A tryptophan lies just ahead of the paired cysteines of this thioredoxin family protein from an Acholeplasmataceae bacterium, in a site made of loops and short stretches of helix. The binder was an antibody Fv, numbered here sequentially along each chain. All structures and binding effects were predicted by evaluating modelled interfaces, and none was measured.

Target: MVNMITYLNSLNYNKEVTLNKKRVILLFTASWCLACDEILPKYEQWAKRYSNKLEFKIVDMHKNKRIVKKYDVASSLTFLIIENKTVINRFAGMQTDETFDYFINRK

Starting Fv: VH: QVQLVQSGAEVKKPGSSVKVSCKVSGGTFRNYVINWVRQAPGQGLEWMGRIITIRGKTNYAQKFQGRVTITADESTSTAYMELSSLRSEDTAVYYCARKDLSSNDDIWGQGTMVTVSS VL: DIQMTQSPSSLSASVGDRVTITCQASQDIFIALNWYQHKPGKAPNLLISDARVLQTGVPSRFSGSGSGTHFTFTISSLQPEDIATYYCQHIGDKNSGTFGQGTKLEIK

In the starting model, the light chain surrounded target Trp32 and formed salt bridges to target Asp37, Lys65 and Asp72. The heavy chain met target Leu34, Ala35 and Glu38. This design served as the first lead.

## Heavy S102W and light D93N

Heavy Ser102, in CDR-H3, had no stable target contact, while light Asp93, in CDR-L3, rested against target Ser31. Together, S102W and D93N were predicted to benefit binding, and the variant became the current lead. Asn93 kept the Ser31 contact, and Trp102 packed against target Met94, Gln95 and Thr96. The indole plausibly covered surface beyond serine's reach, although neither substitution was tested alone.

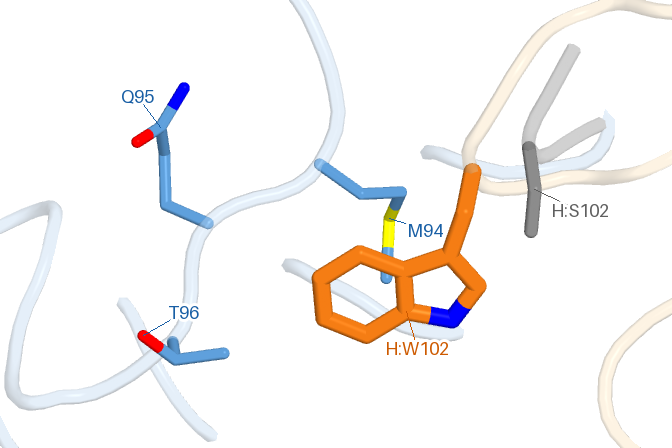
Heavy S102W beside target Met94, Gln95 and Thr96, with the old side chain gray, the new one orange and target residues blue. Throughout, dashed lines are the polar contacts of just the one model drawn; the text counts only contacts that most of the models share.

## Light I31F

Light Ile31, in CDR-L1, lay against target Trp32. With I31F, the binding prediction was much weaker than for the current lead. No reliable pose emerged, perhaps because a rigid phenyl ring could not fit the space that isoleucine occupied.

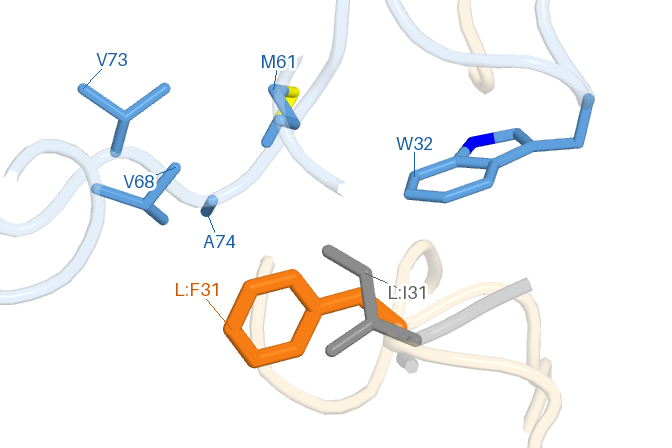
Light I31F with target Trp32, Met61, Val68, Val73 and Ala74.

## Heavy V33T and light N93E

Heavy Val33, in CDR-H1, packed against target Leu34, and light Asn93 against target Ser31. What V33T and N93E did was reduce predicted binding. Glu93 still met Ser31, but Thr33 only grazed Leu34, which gained a contact with heavy Lys99. Trading a methyl for a hydroxyl beside a leucine may have been costly, though the added charge could also have contributed.

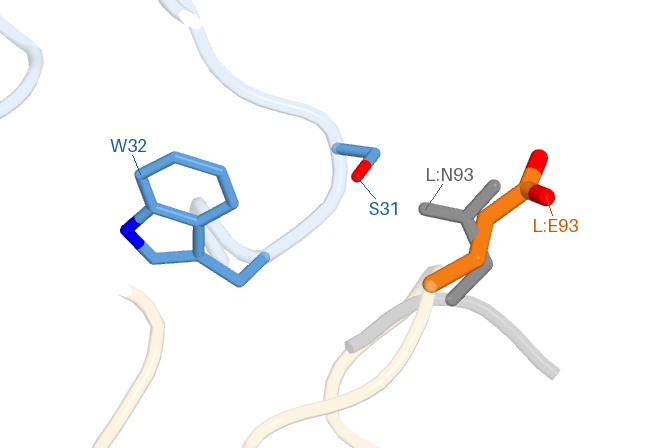
Light N93E near target Ser31 and Trp32.

## Heavy I52V and L101T

Heavy Ile52, in CDR-H2, brushed target Glu38, while heavy Leu101, in CDR-H3, packed against target Leu34, Ala35 and Glu38. Relative to the current lead, I52V with L101T was likely detrimental to binding. Val52 just reached Leu34. Thr101 kept Ala35 and hydrogen-bonded to Glu38, but let go of Leu34. Heavy Asn31 also met Glu38, whose salt bridge to heavy Arg55 disappeared. The new hydrogen bond apparently did not repay the lost packing and ion pair.

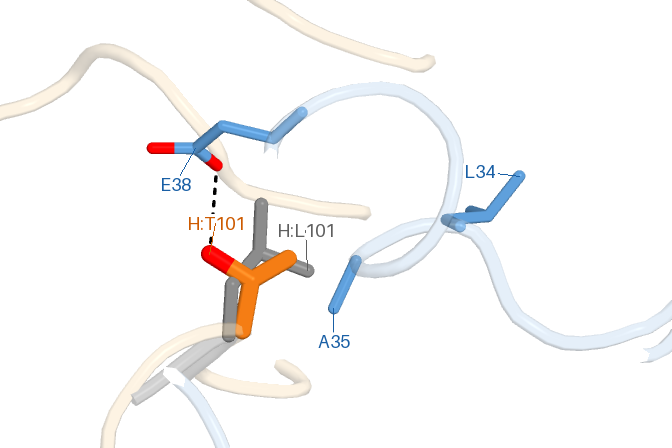
Heavy L101T with target Leu34, Ala35 and Glu38.

## Light D28T and N93H

Light Asp28, in CDR-L1, formed a salt bridge with target Lys65, and light Asn93 touched target Ser31. The computed verdict on D28T with N93H was sharply weakened binding. The complex could not be modelled with confidence. Since aspartate, asparagine and glutamate at light 93 had all allowed a pose, the lost salt bridge was the stronger suspect, but histidine's bulk could not be excluded.

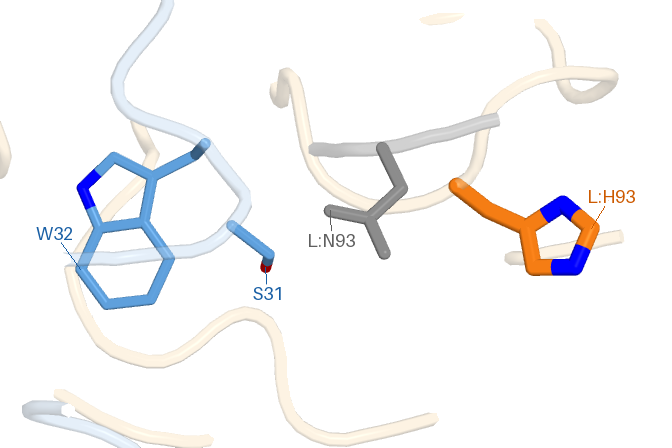
Light N93H, laid onto the earlier design's pose, near target Ser31 and Trp32.

## Heavy L101W and W102S

Heavy Leu101 contacted target Leu34, Ala35 and Glu38, and heavy Trp102 covered target Met94, Gln95 and Thr96. Moving the tryptophan through L101W and W102S greatly reduced predicted binding and left no dependable pose. Ser102 had been compatible with a pose in the starting design, so crowding by Trp101 probably compounded the loss of the neighbouring contacts.

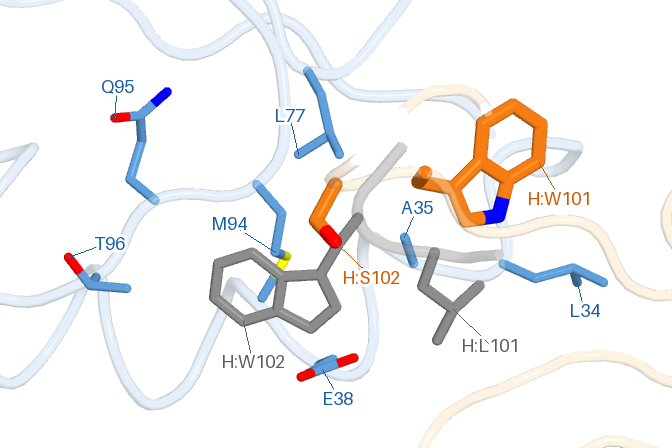
Heavy L101W and W102S with target Leu34, Ala35, Glu38, Leu77, Met94, Gln95 and Thr96.

## Heavy R55K

Heavy Arg55, in CDR-H2, formed a salt bridge with target Glu38. R55K was likely about neutral for binding, and the current lead was retained. Lys55 made the same bridge, suggesting that either long, positive side chain could serve.

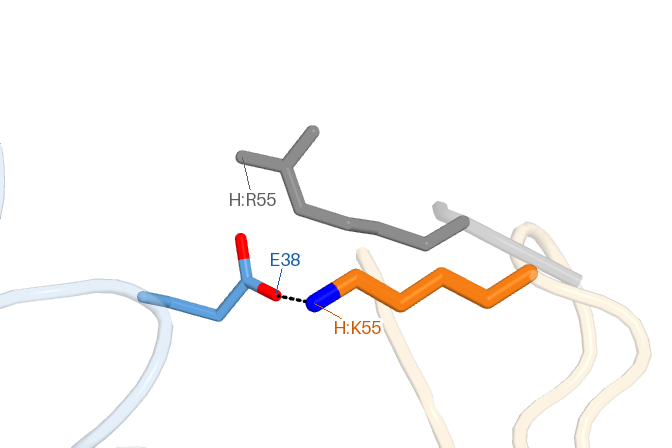
Heavy R55K beside target Glu38.

## Light I91T

Light Ile91, in CDR-L3, packed against target Trp32. For I91T, the prediction was far weaker binding. No convincing pose was found. Threonine retains the branching of isoleucine but is shorter and polar, so it probably made a poor wall for the indole.

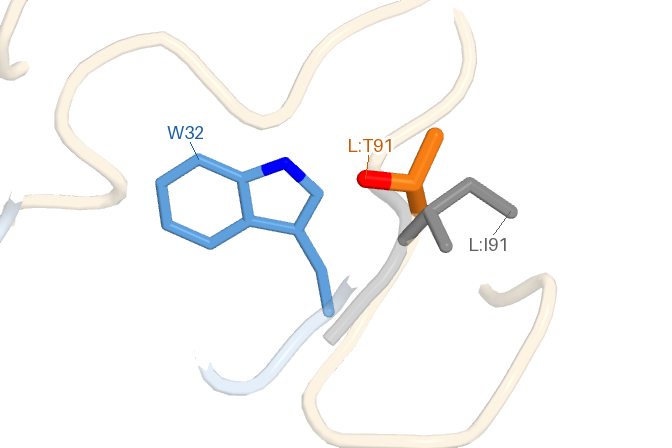
Light I91T beside target Trp32.

## Heavy T28I

Heavy Thr28, in CDR-H1, made no lasting contact with the target. The effect of T28I was to boost predicted binding, and this variant became the current lead. Ile28 made no lasting contact either, so the contacts offered no explanation.

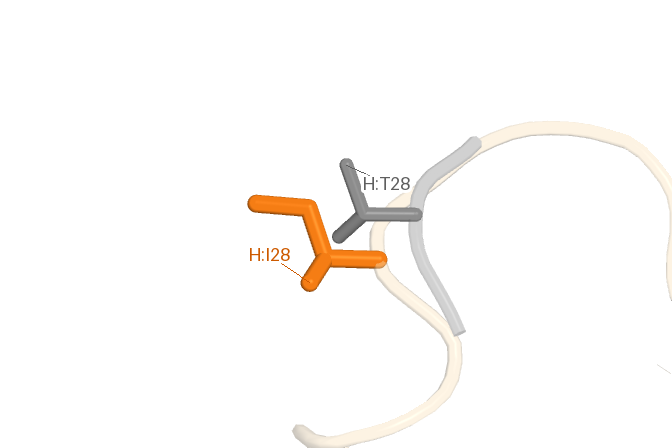
Heavy T28I, with no target residue close enough to be drawn.

## Light F30I

Light Phe30, in CDR-L1, lay among target Trp32, Met61, His62, Lys65 and Val68. Against the current lead, F30I was expected to be highly detrimental to binding. The variant had no trustworthy pose. Hydrophobicity alone seemed insufficient here, presumably because isoleucine lacked the reach and flat face of the ring.

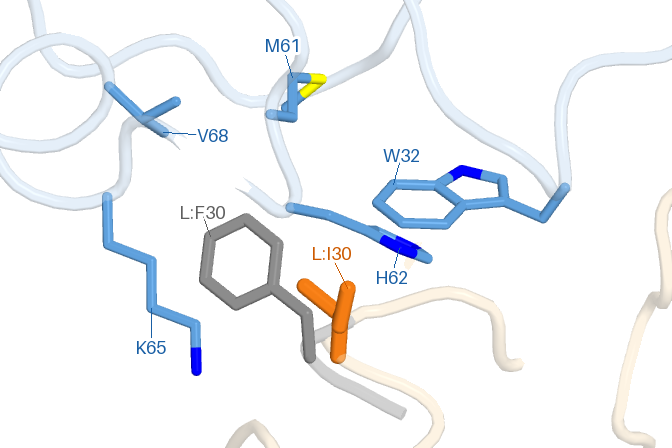
Light F30I with target Trp32, Met61, His62, Lys65 and Val68.

## Heavy S103T and light G97T

Neither heavy Ser103, in CDR-H3, nor light Gly97, in CDR-L3, consistently touched the target. With S103T and G97T, computed binding improved, and both were carried into the current lead. Neither threonine gained a steady contact, and light Arg52 lost its packing against target Ala74. Branched residues might have restrained the loops, but the contacts did not account for the gain.

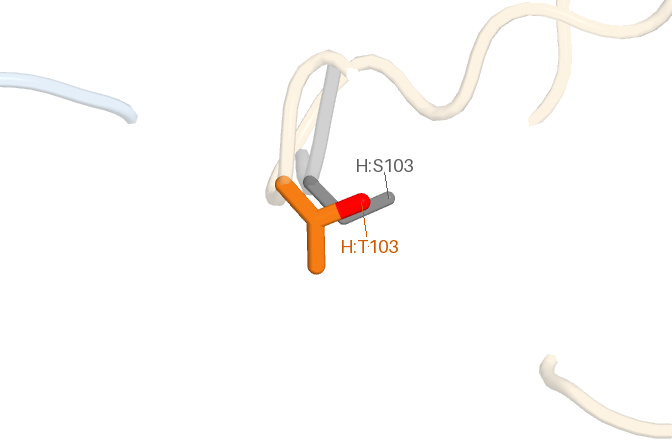
Heavy S103T, with no target residue near enough to be shown.

## Heavy L101F and light D50Y

Heavy Leu101 rested on target Leu34 and Ala35. Light Asp50, in CDR-L2, hydrogen-bonded to target Trp32 and packed against target Ser75. What L101F and D50Y did was cut predicted binding severely, leaving the pose unresolved. Either ring could have crowded the interface, and tyrosine also removed the carboxylate partner of Trp32.

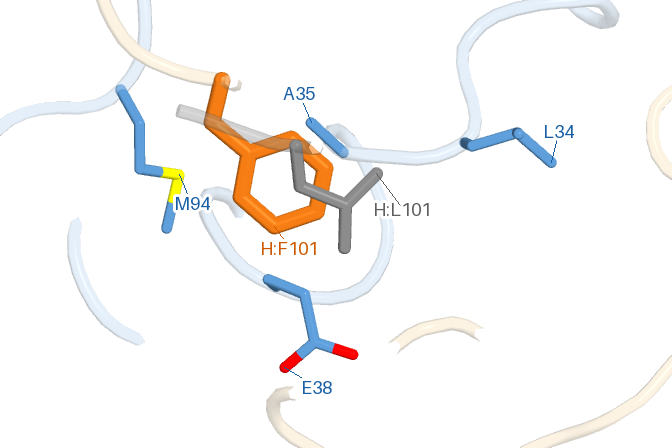
Heavy L101F with target Leu34, Ala35, Glu38 and Met94.

## Heavy W102F

Heavy Trp102 spanned target Met94, Gln95 and Thr96. W102F was likely unfavorable for binding relative to the current lead. Phe102 held only Met94, although light Arg52 regained target Ala74. This single substitution suggested that the indole's breadth mattered, beyond its aromatic character.

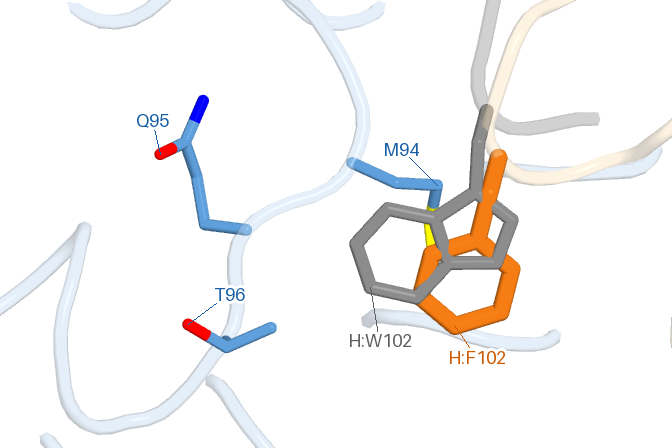
Heavy W102F beside target Met94, Gln95 and Thr96.

## Heavy R55V and light F30Y

Heavy Arg55 packed against target Glu38 and paired with its charge, while light Phe30 contacted target Trp32, Met61, His62, Lys65 and Val68. The prediction for R55V with F30Y was greatly weakened binding. Val55 made no stable target contact, Tyr30 kept the ring's partners except Val68, and light Asn93 picked up target Ser31. The missing ion pair, a hydroxyl in a largely nonpolar recess, or both could have been responsible.

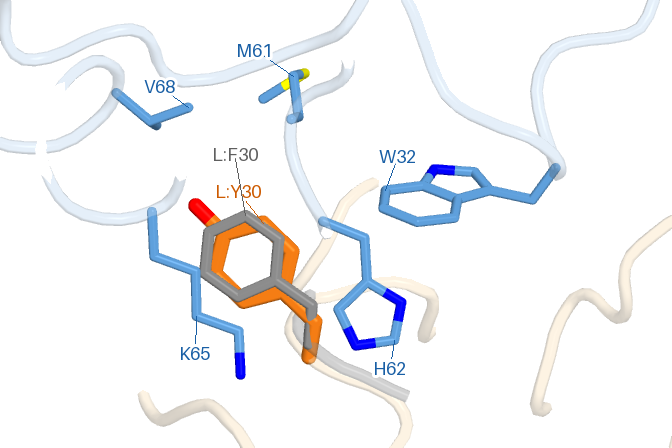
Light F30Y with target Trp32, Met61, His62 and Lys65.

## Light A32L

Light Ala32, in CDR-L1, set its methyl group against target Trp32. The effect of A32L was a steep fall in predicted binding. No credible pose remained, probably because leucine claimed space needed by the indole.

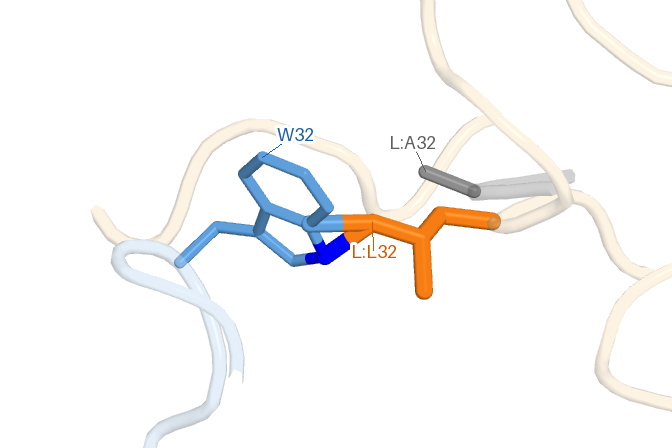
Light A32L beside target Trp32.

## Light R52V and G92Q

Light Arg52, in CDR-L2, formed a salt bridge with target Asp72, and light Gly92, in CDR-L3, skimmed target Trp32. R52V with G92Q was likely very harmful to binding compared with the current lead. Val52 had no steady target contact. Gln92 made a backbone hydrogen bond to target Ser31, which light Lys94 also touched. However, light Phe30 lost target Val68 and light Asp50 lost target Ser75, suggesting a shifted light chain as well as a broken salt bridge.

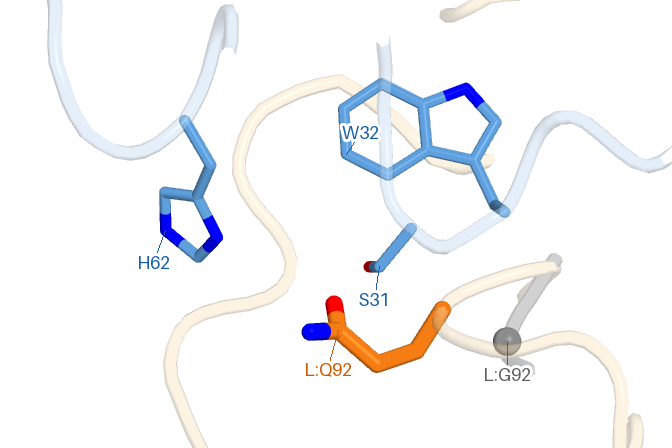
Light G92Q near target Ser31, Trp32 and His62.

## The resulting design

The best design carried heavy T28I, S102W and S103T with light D93N and G97T. It was predicted to bind far better than the starting Fv, with moderate confidence in the modelled interface.

Final Fv: VH: QVQLVQSGAEVKKPGSSVKVSCKVSGGIFRNYVINWVRQAPGQGLEWMGRIITIRGKTNYAQKFQGRVTITADESTSTAYMELSSLRSEDTAVYYCARKDLWTNDDIWGQGTMVTVSS VL: DIQMTQSPSSLSASVGDRVTITCQASQDIFIALNWYQHKPGKAPNLLISDARVLQTGVPSRFSGSGSGTHFTFTISSLQPEDIATYYCQHIGNKNSTTFGQGTKLEIK

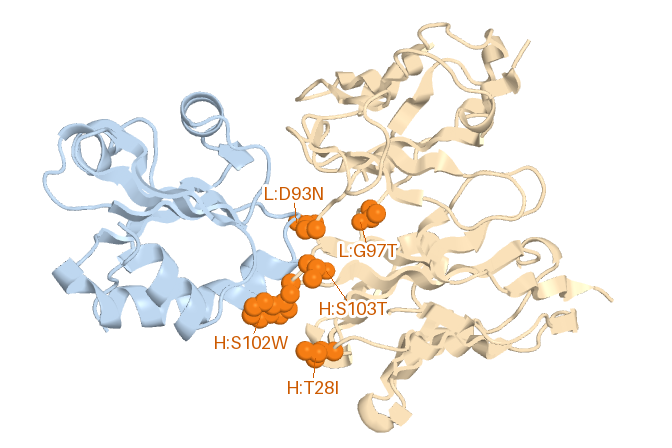
The final complex, with the target pale blue, the binder pale orange and side chains that differ from the start as orange spheres.

## What the target asked of a binder

Above all, the predictions favored a closely fitted enclosure for target Trp32. This meant phenylalanine at light 30, isoleucines at light 31 and 91, a small alanine at light 32, and a hydrogen-bonding aspartate at light 50. On the heavy chain, they favored aliphatic Val33 and Leu101 against target Leu34, and a broad tryptophan at 102 across target Met94, Gln95 and Thr96.

The favored designs also kept complementary charges: light Asp28 for target Lys65, light Arg52 for target Asp72, and heavy Arg55, or a comparable lysine, for target Glu38. Every variant that removed one of these charges fared much worse, though each carried a second substitution.

The models argued against adding bulk around target Trp32, placing aromatic rings at heavy 101, and shrinking or adding polarity to the nonpolar contacts. Substitutions away from the target sometimes helped predicted binding, but yielded no clear chemical rule.